# Nanobody variants against a Solanaceae ubiquitin-like domain-containing protein

Target, a ubiquitin-like domain-containing protein from Solanaceae: MAGGPRIRIKVESPTSKFYTEVRGNSTVKELMKIIIKVWGDEYMSVYHKSTKMKSDQPLSAYHIKDGSIVKIKIFAEPPDEPPQRPTWTRQPLASGHST

Starting nanobody, numbered sequentially like the target: QVQLQESGGGLVMTGGSLRLSCAVSGRTSSIILLAWFRQAPGKEREFVSGMSADGLIWYSADSVKDRFTISRDKTKNTVYLQMNSLKPEDTAVYYCAAIVRRRFPEFDDEKSYNYWGQGTQVTVSS

Modelled complex:
Amino acid sequence: MAGGPRIRIKVESPTSKFYTEVRGNSTVKELMKIIIKVWGDEYMSVYHKSTKMKSDQPLSAYHIKDGSIVKIKIFAEPPDEPPQRPTWTRQPLASGHST
Amino acid sequence: QVQLQESGGGLVMTGGSLRLSCAVSGRTSSIILLAWFRQAPGKEREFVSGMSADGLIWYSADSVKDRFTISRDKTKNTVYLQMNSLKPEDTAVYYCAAIVRRRFPEFDDEKSYNYWGQGTQVTVSS
């Protein structure tokens, strides 16, 4: 069960931004589920500053608090390589999908 | 199909508050985003505030984000726009709109909204 005070965070991609509320001890996976439910089933990586966040960790492990900004990258397929250093790069996701 | 019906508009003094309602009916399970737009006389229709159908994400235009709050009541299929600290510049017809079955929806992309209400007039006097 998630606990602690609810926090408002801003989520940013290269093309979009929006707000959501979570609890500070929510997991990164729980945040990703909120985003995926709106944007669909694309693969994503979630970052705070330059750090890629692991899905099984609580947001608090990355010092995310009220007003924090979380950045996302969306991929057309699962990333095969772990990042060697943090980068923010555009992926060719939008050109390959239709409904 | 989806039907949207706005209510709650009216005349209010500068500094006042209003709460708009949008009743949502039909195939509501297909809705991805719900939003409010407005159109003042002689101007283009513009995005005001929007939220995901489950209420978990939202976005508001910079001009209103400190004064207007979007919310919903899942039990009544109703979306609200609480408008505080109203200014004459907020005078407009306010429209409720919905996006159905769209991947990667953007809140402020007017042409992505498939369904629209008829609008409700808000008039803010000085």

Every structure and every effect reported here came from computational prediction rather than measurement.

## Around the target's helix and flanking loops

We began in the binder's CDR3 with Phe104Leu+Glu106Arg, which appeared to improve predicted binding. Leucine kept phenylalanine's packing on target Trp39 and Ile74 but lost Glu42. Where glutamate had only grazed target Thr15 and Ser16, arginine hydrogen-bonded to the Thr15 backbone. Either mutation could have been responsible, and although binder Asp54 lost its salt bridge to target Lys37, this became the working design.

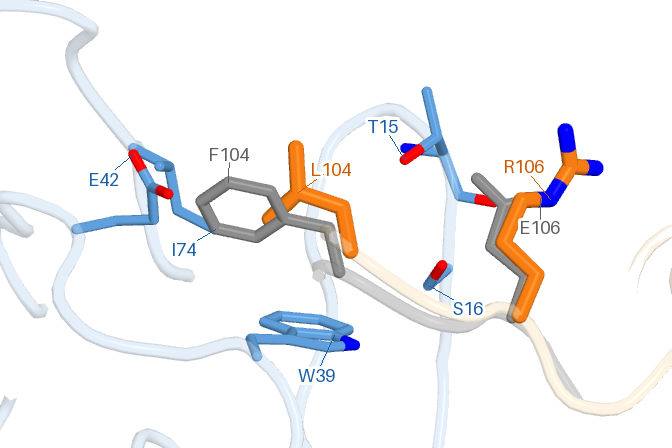
Phe104Leu+Glu106Arg by target Thr15, Ser16, Trp39, Glu42 and Ile74, with old side chains gray, new ones orange and target residues blue. These views use one predicted model apiece and draw its polar contacts as dashes; some don't hold up in repeat predictions, and the text doesn't count them.

Next came Ile57Met+Ser112Asp, and the computed outcome was positive for binding. In CDR2, methionine covered the same hydrophobic target residues as isoleucine: Phe18, Ile34 and Val38. Position 112 made no lasting contact either way, while binder Leu104 picked up target Glu42. The contacts offered little explanation, but both mutations were carried forward.

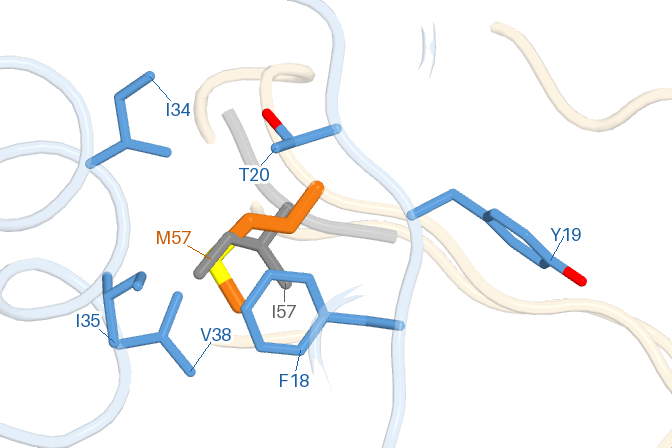
Ile57Met by target Phe18, Ile34 and Val38.

Arg103Leu left the nanobody a weaker binder in the prediction. Arginine had formed a salt bridge with Glu42, on a target loop, whereas leucine merely brushed target Trp39 and Gly40. Binder Asp54 regained its bridge, but losing the Glu42 pairing probably mattered more. We kept arginine.

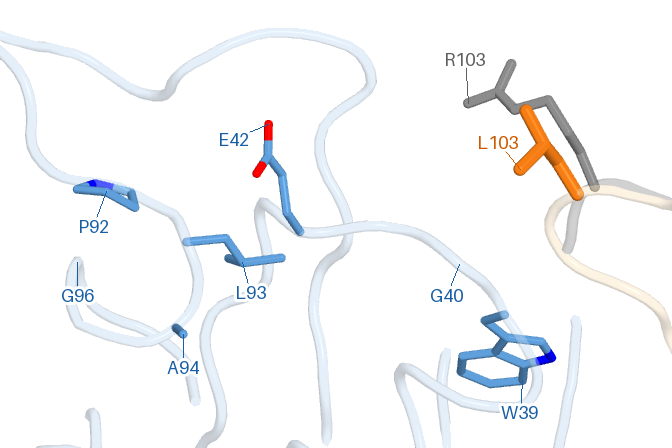
Arg103Leu by target Trp39, Gly40 and Glu42.

## Along the target's strand and helix face

Tyr59Leu+Arg106Tyr appeared to impair predicted binding severely. Binder Tyr59 had hydrogen-bonded to target Lys17 and lain against Lys17, Phe18 and Tyr19; leucine lost the hydrogen bond and Tyr19. Tyr106 gained packing and a hydrogen bond at target Thr15, which arginine only skimmed in the working design. We couldn't divide the blame, and neither mutation stayed.

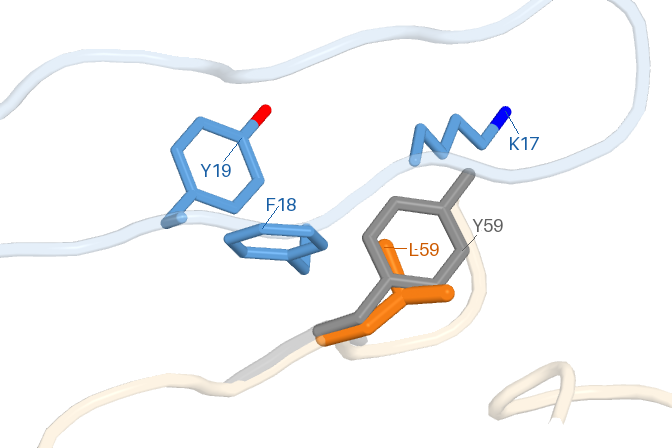
Tyr59Leu by target Lys17, Phe18 and Tyr19.

For Leu56Ile, the computed outcome was negative for binding. Both CDR2 residues made a backbone hydrogen bond to target Thr20 and packed against target Ile34, so the contacts didn't explain it. Perhaps branching closer to the backbone suited the loop less well. Leucine remained.

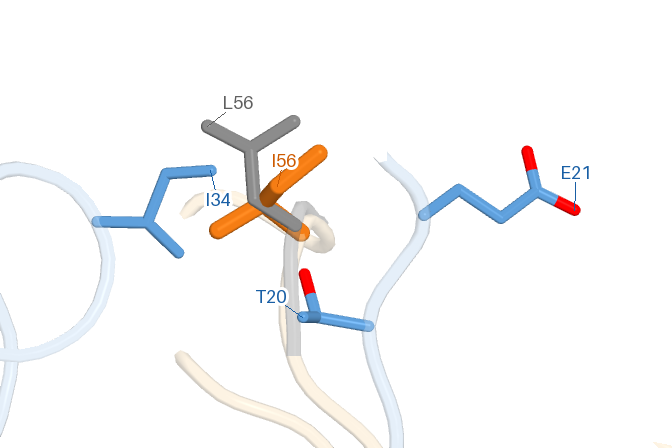
Leu56Ile by target Thr20, Glu21 and Ile34.

Over in CDR1, Leu33Ser left a design predicted to bind more weakly. Leucine had rested on Val38 in the target's helix, and the small, polar serine found no stable partner. Losing that hydrophobic cover was the likely cost, so we kept leucine.

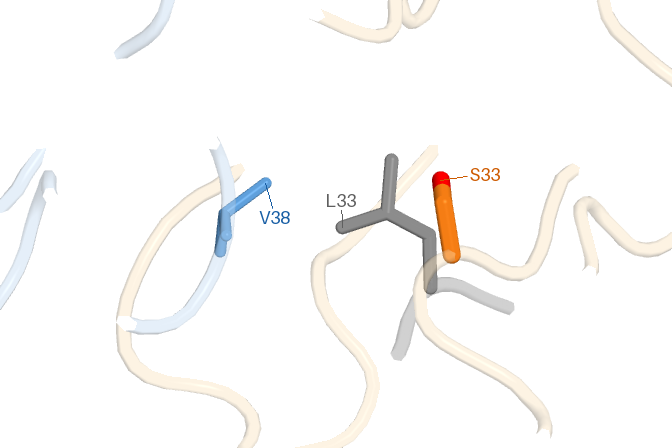
Leu33Ser by target Val38.

Tyr59Asp appeared to have essentially no effect on predicted binding. Aspartate gave up the ring's packing along the target's strand but formed a salt bridge with target Lys17. The trade seemed even, suggesting that a polar link to that lysine, which Leu59 had lacked, could suffice. The working design retained tyrosine.

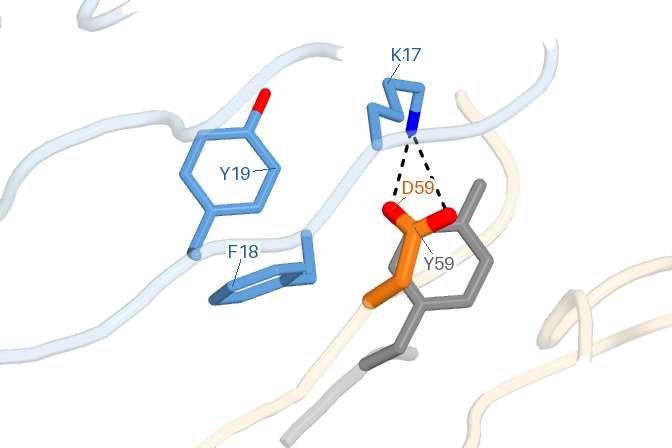
Tyr59Asp by target Lys17, Phe18 and Tyr19.

Then came Trp58Ala+Phe107Glu, with a computed outcome strongly negative for binding. Binder Trp58 had spread over target Arg8, Tyr19, Thr20 and Glu21, pairing backbone to backbone with Tyr19, while binder Phe107 sat against target Phe18. With both rings gone, no reliable binding arrangement emerged. Either loss might have been enough, and we dropped the pair.

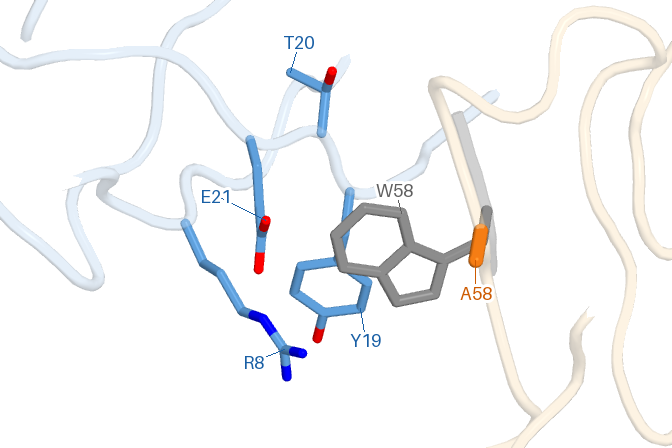
Trp58Ala, laid onto the earlier pose, by target Arg8, Tyr19, Thr20 and Glu21.

Leu56Met+Trp58Ile left a far weaker binder by prediction, again one that couldn't be placed with confidence. Both replacements were hydrophobic, but isoleucine lacks the broad, flat face that tryptophan had laid across the target's strand. That was a plausible cause, though methionine might also have disturbed the contacts with target Thr20 and Ile34. Neither was kept.

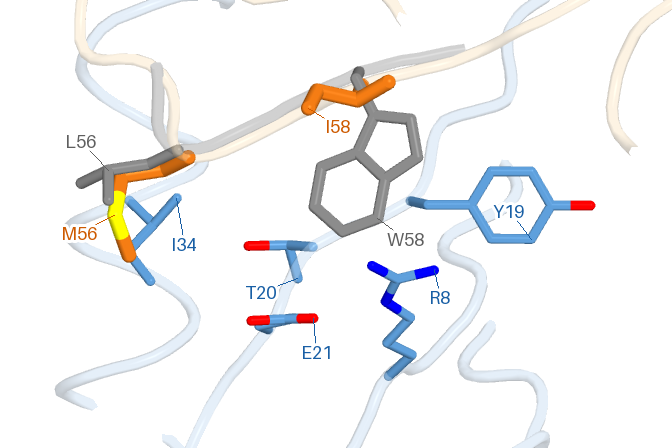
Leu56Met+Trp58Ile, laid onto the earlier pose, by target Tyr19, Thr20 and Ile34.

## CDR3 and its CDR2 neighbour

Pro105Thr appeared to impair predicted binding sharply. Proline had packed on target Val38 and Trp39, with a backbone hydrogen bond to Trp39. Threonine still touched Trp39, but its backbone bonded to target Ser16 instead, and the binder shifted. Binder Arg103 lost its salt bridge, and Leu104 came away from target Trp39 and Glu42. Proline's rigid ring had probably held the loop in register, so it stayed.

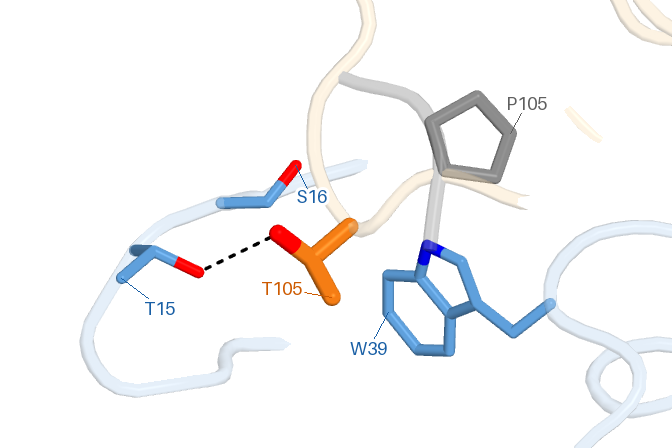
Pro105Thr by target Thr15, Ser16 and Trp39, with the old binder laid onto the new pose.

With Met57Phe+Arg106Leu, the computed outcome was heavily negative for binding. Phenylalanine added target Thr20 and Ile35 to methionine's partners, and leucine settled against target Thr15 and Ser16. Meanwhile, binder Leu104 lost target Glu42, and binder Pro105 lost target Val38. Extra bulk or the missing charge may have unsettled CDR3; more local packing was evidently no guarantee. We discarded both.

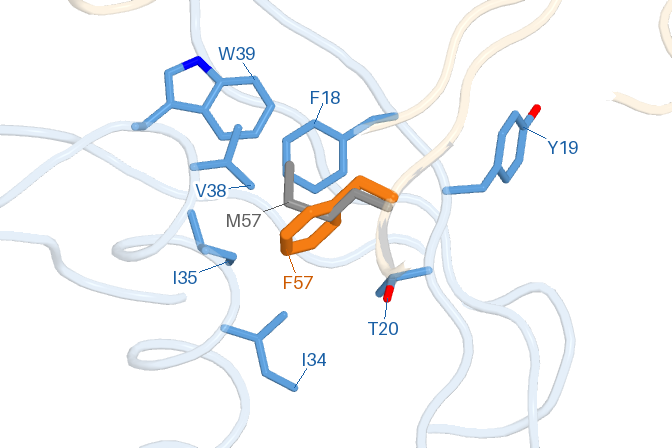
Met57Phe by target Phe18, Thr20, Ile34, Ile35 and Val38.

Leu104Phe+Arg106Lys left a binder expected to be weaker. The restored phenylalanine reached target Ile74 as well as Trp39 and Glu42, and lysine kept the positive charge while packing on target Thr15. Nothing in those contacts accounted for the decline, and the working design was unchanged.

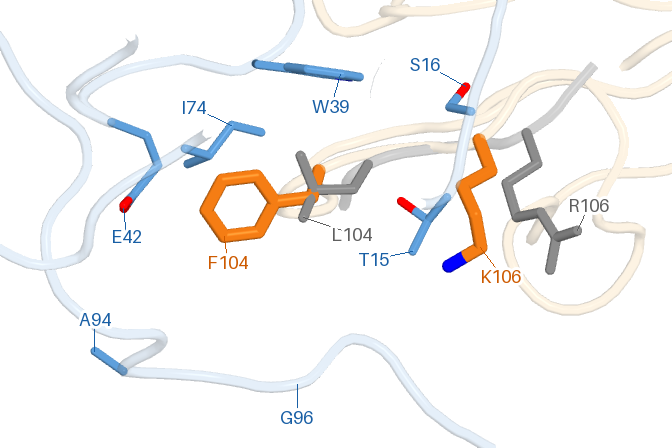
Leu104Phe+Arg106Lys by target Thr15, Trp39, Glu42 and Ile74.

## CDR2 between strand and helix

Met57Glu appeared to improve predicted binding. Glutamate still packed on target Phe18, Ile34 and Val38, and added a hydrogen bond to Thr20 and a salt bridge to Lys37. Binder Asp54 also re-engaged that lysine, although binder Ile32 and Leu33 left target Val38, and Leu56 left target Ile34. Presumably glutamate's carbon stem served the hydrophobic patch while its carboxylate satisfied the polar rim. This became the working design.

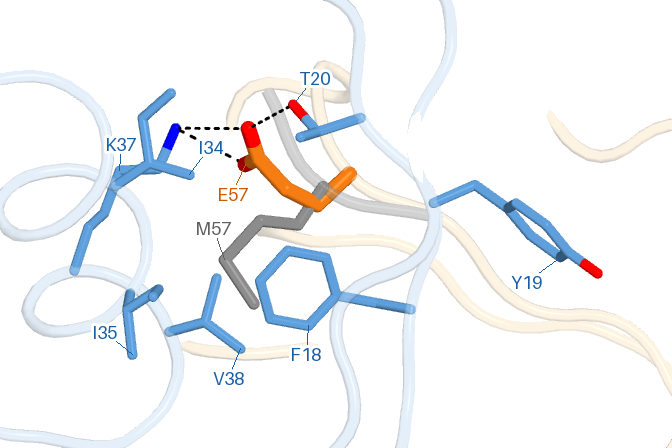
Met57Glu by target Phe18, Thr20, Ile34, Lys37 and Val38.

For Glu57Met+Trp58Gln, the computed outcome was deeply negative for binding, with no trustworthy docking. Methionine gave up the polar links to target Thr20 and Lys37, but it had docked well before. In fact, this variant differed from the previous working design only by Trp58Gln, which tied the collapse to replacing the ring that covered the target's strand. We set it aside.

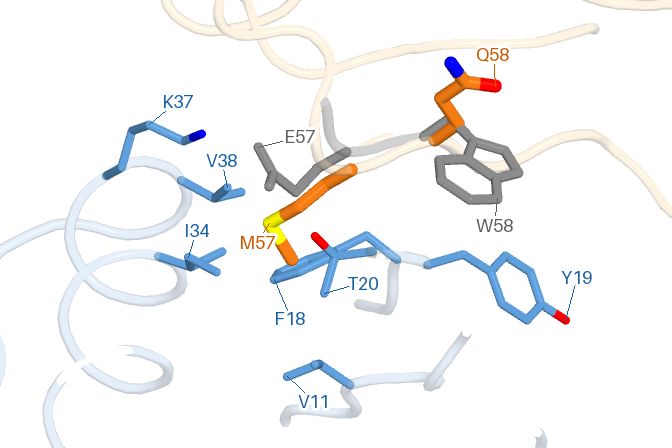
Glu57Met+Trp58Gln, laid onto the earlier pose, by target Phe18, Tyr19, Thr20 and Lys37.

Asp54Glu+Trp58Met left the predicted binding far weaker and the placement uncertain. Glutamate preserved the charge that had paired with target Lys37, though on a longer arm, and methionine put a flexible chain where the ring had covered target Arg8, Tyr19 and Thr20. Earlier variants made tryptophan's loss the likelier cause. Neither mutation was adopted.

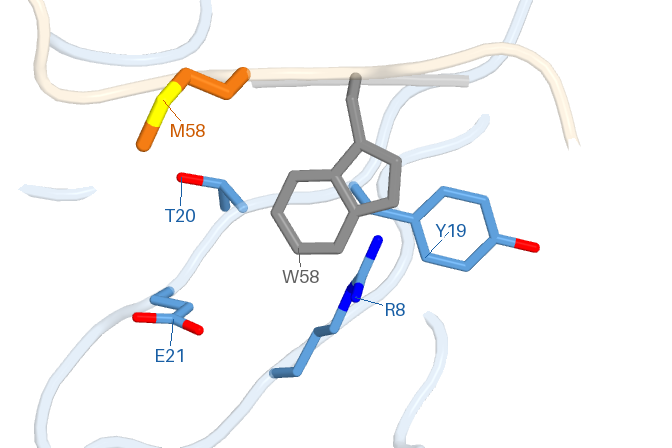
Trp58Met by target Arg8, Tyr19, Thr20 and Glu21.

Glu57Ile, a return to the starting residue, appeared to impair predicted binding. Isoleucine held target Phe18, Ile34 and Val38, and binder Ile32, Leu33 and Leu56 recovered their packing. But the side chain's bonds to target Thr20 and Lys37 vanished, as did a backbone hydrogen bond between binder Leu104 and target Trp39. Those polar links seemed worth more, and glutamate stayed.

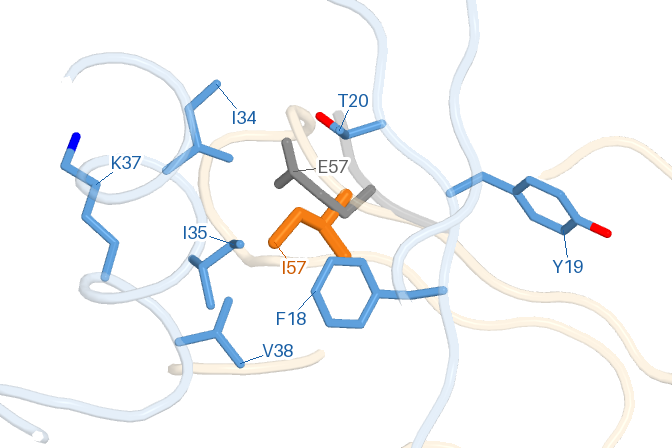
Glu57Ile by target Phe18, Thr20, Ile34, Lys37 and Val38.

For Asp54Ser+Glu57Asp, the computed outcome was markedly negative for binding, and no dependable complex formed. Both original acids had paired with target Lys37. Serine removed one charge, and the shorter aspartate may have struggled to reach target Thr20 and Lys37 or sat too near the hydrophobic patch. The two effects couldn't be separated, and we kept neither mutation.

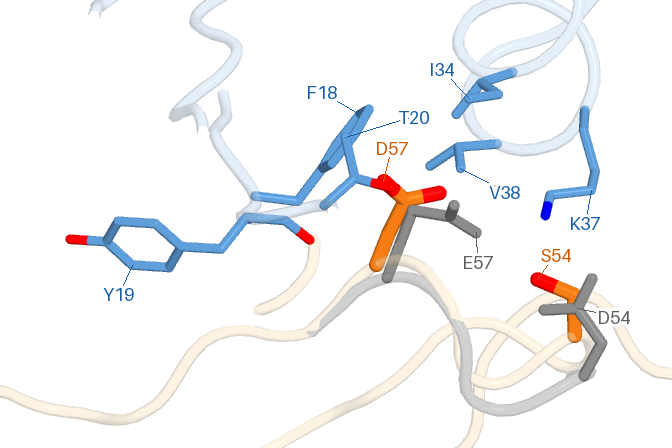
Asp54Ser+Glu57Asp, laid onto the earlier pose, by target Thr20, Ile34, Lys37 and Val38.

## The whole interface

The best design overall was the Met57Glu variant, carrying Ile57Glu+Phe104Leu+Glu106Arg+Ser112Asp relative to the start. Its interface was modelled with confidence, and its predicted binding was far better than the starting nanobody's.

Final sequence: QVQLQESGGGLVMTGGSLRLSCAVSGRTSSIILLAWFRQAPGKEREFVSGMSADGLEWYSADSVKDRFTISRDKTKNTVYLQMNSLKPEDTAVYYCAAIVRRRLPRFDDEKDYNYWGQGTQVTVSS

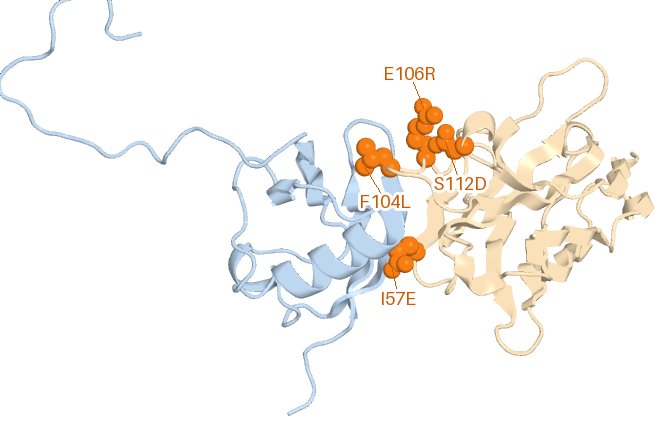
The final complex, with the target pale blue, the binder pale orange and side chains that differ from the start as orange spheres.

So what did this target want? In CDR2, the predictions favored tryptophan at binder position 58, lying across the target's strand and pairing with the Tyr19 backbone. At 57 they favored glutamate, long enough to pack on the hydrophobic patch and reach target Thr20 and Lys37, with binder Asp54 sharing that lysine. Position 59 accepted tyrosine or aspartate facing target Lys17. Leucine was preferred at 56 and, in CDR1, at 33, in the designs where those positions were tested.

In CDR3, they favored Arg103 opposite target Glu42 and rigid Pro105 against target Trp39. Binder Leu104, Arg106 and Phe107 completed that surface, though they were only ever changed alongside other residues, and Asp112 had no demonstrated role.

The predictions argued against replacing binder Trp58 or Pro105, removing the charge at 103, or trimming the acids at 54 and 57 together. They also warned against judging a mutation by added hydrophobic contact alone: the favored design combined its packing with charges matched to target Lys37 and Glu42.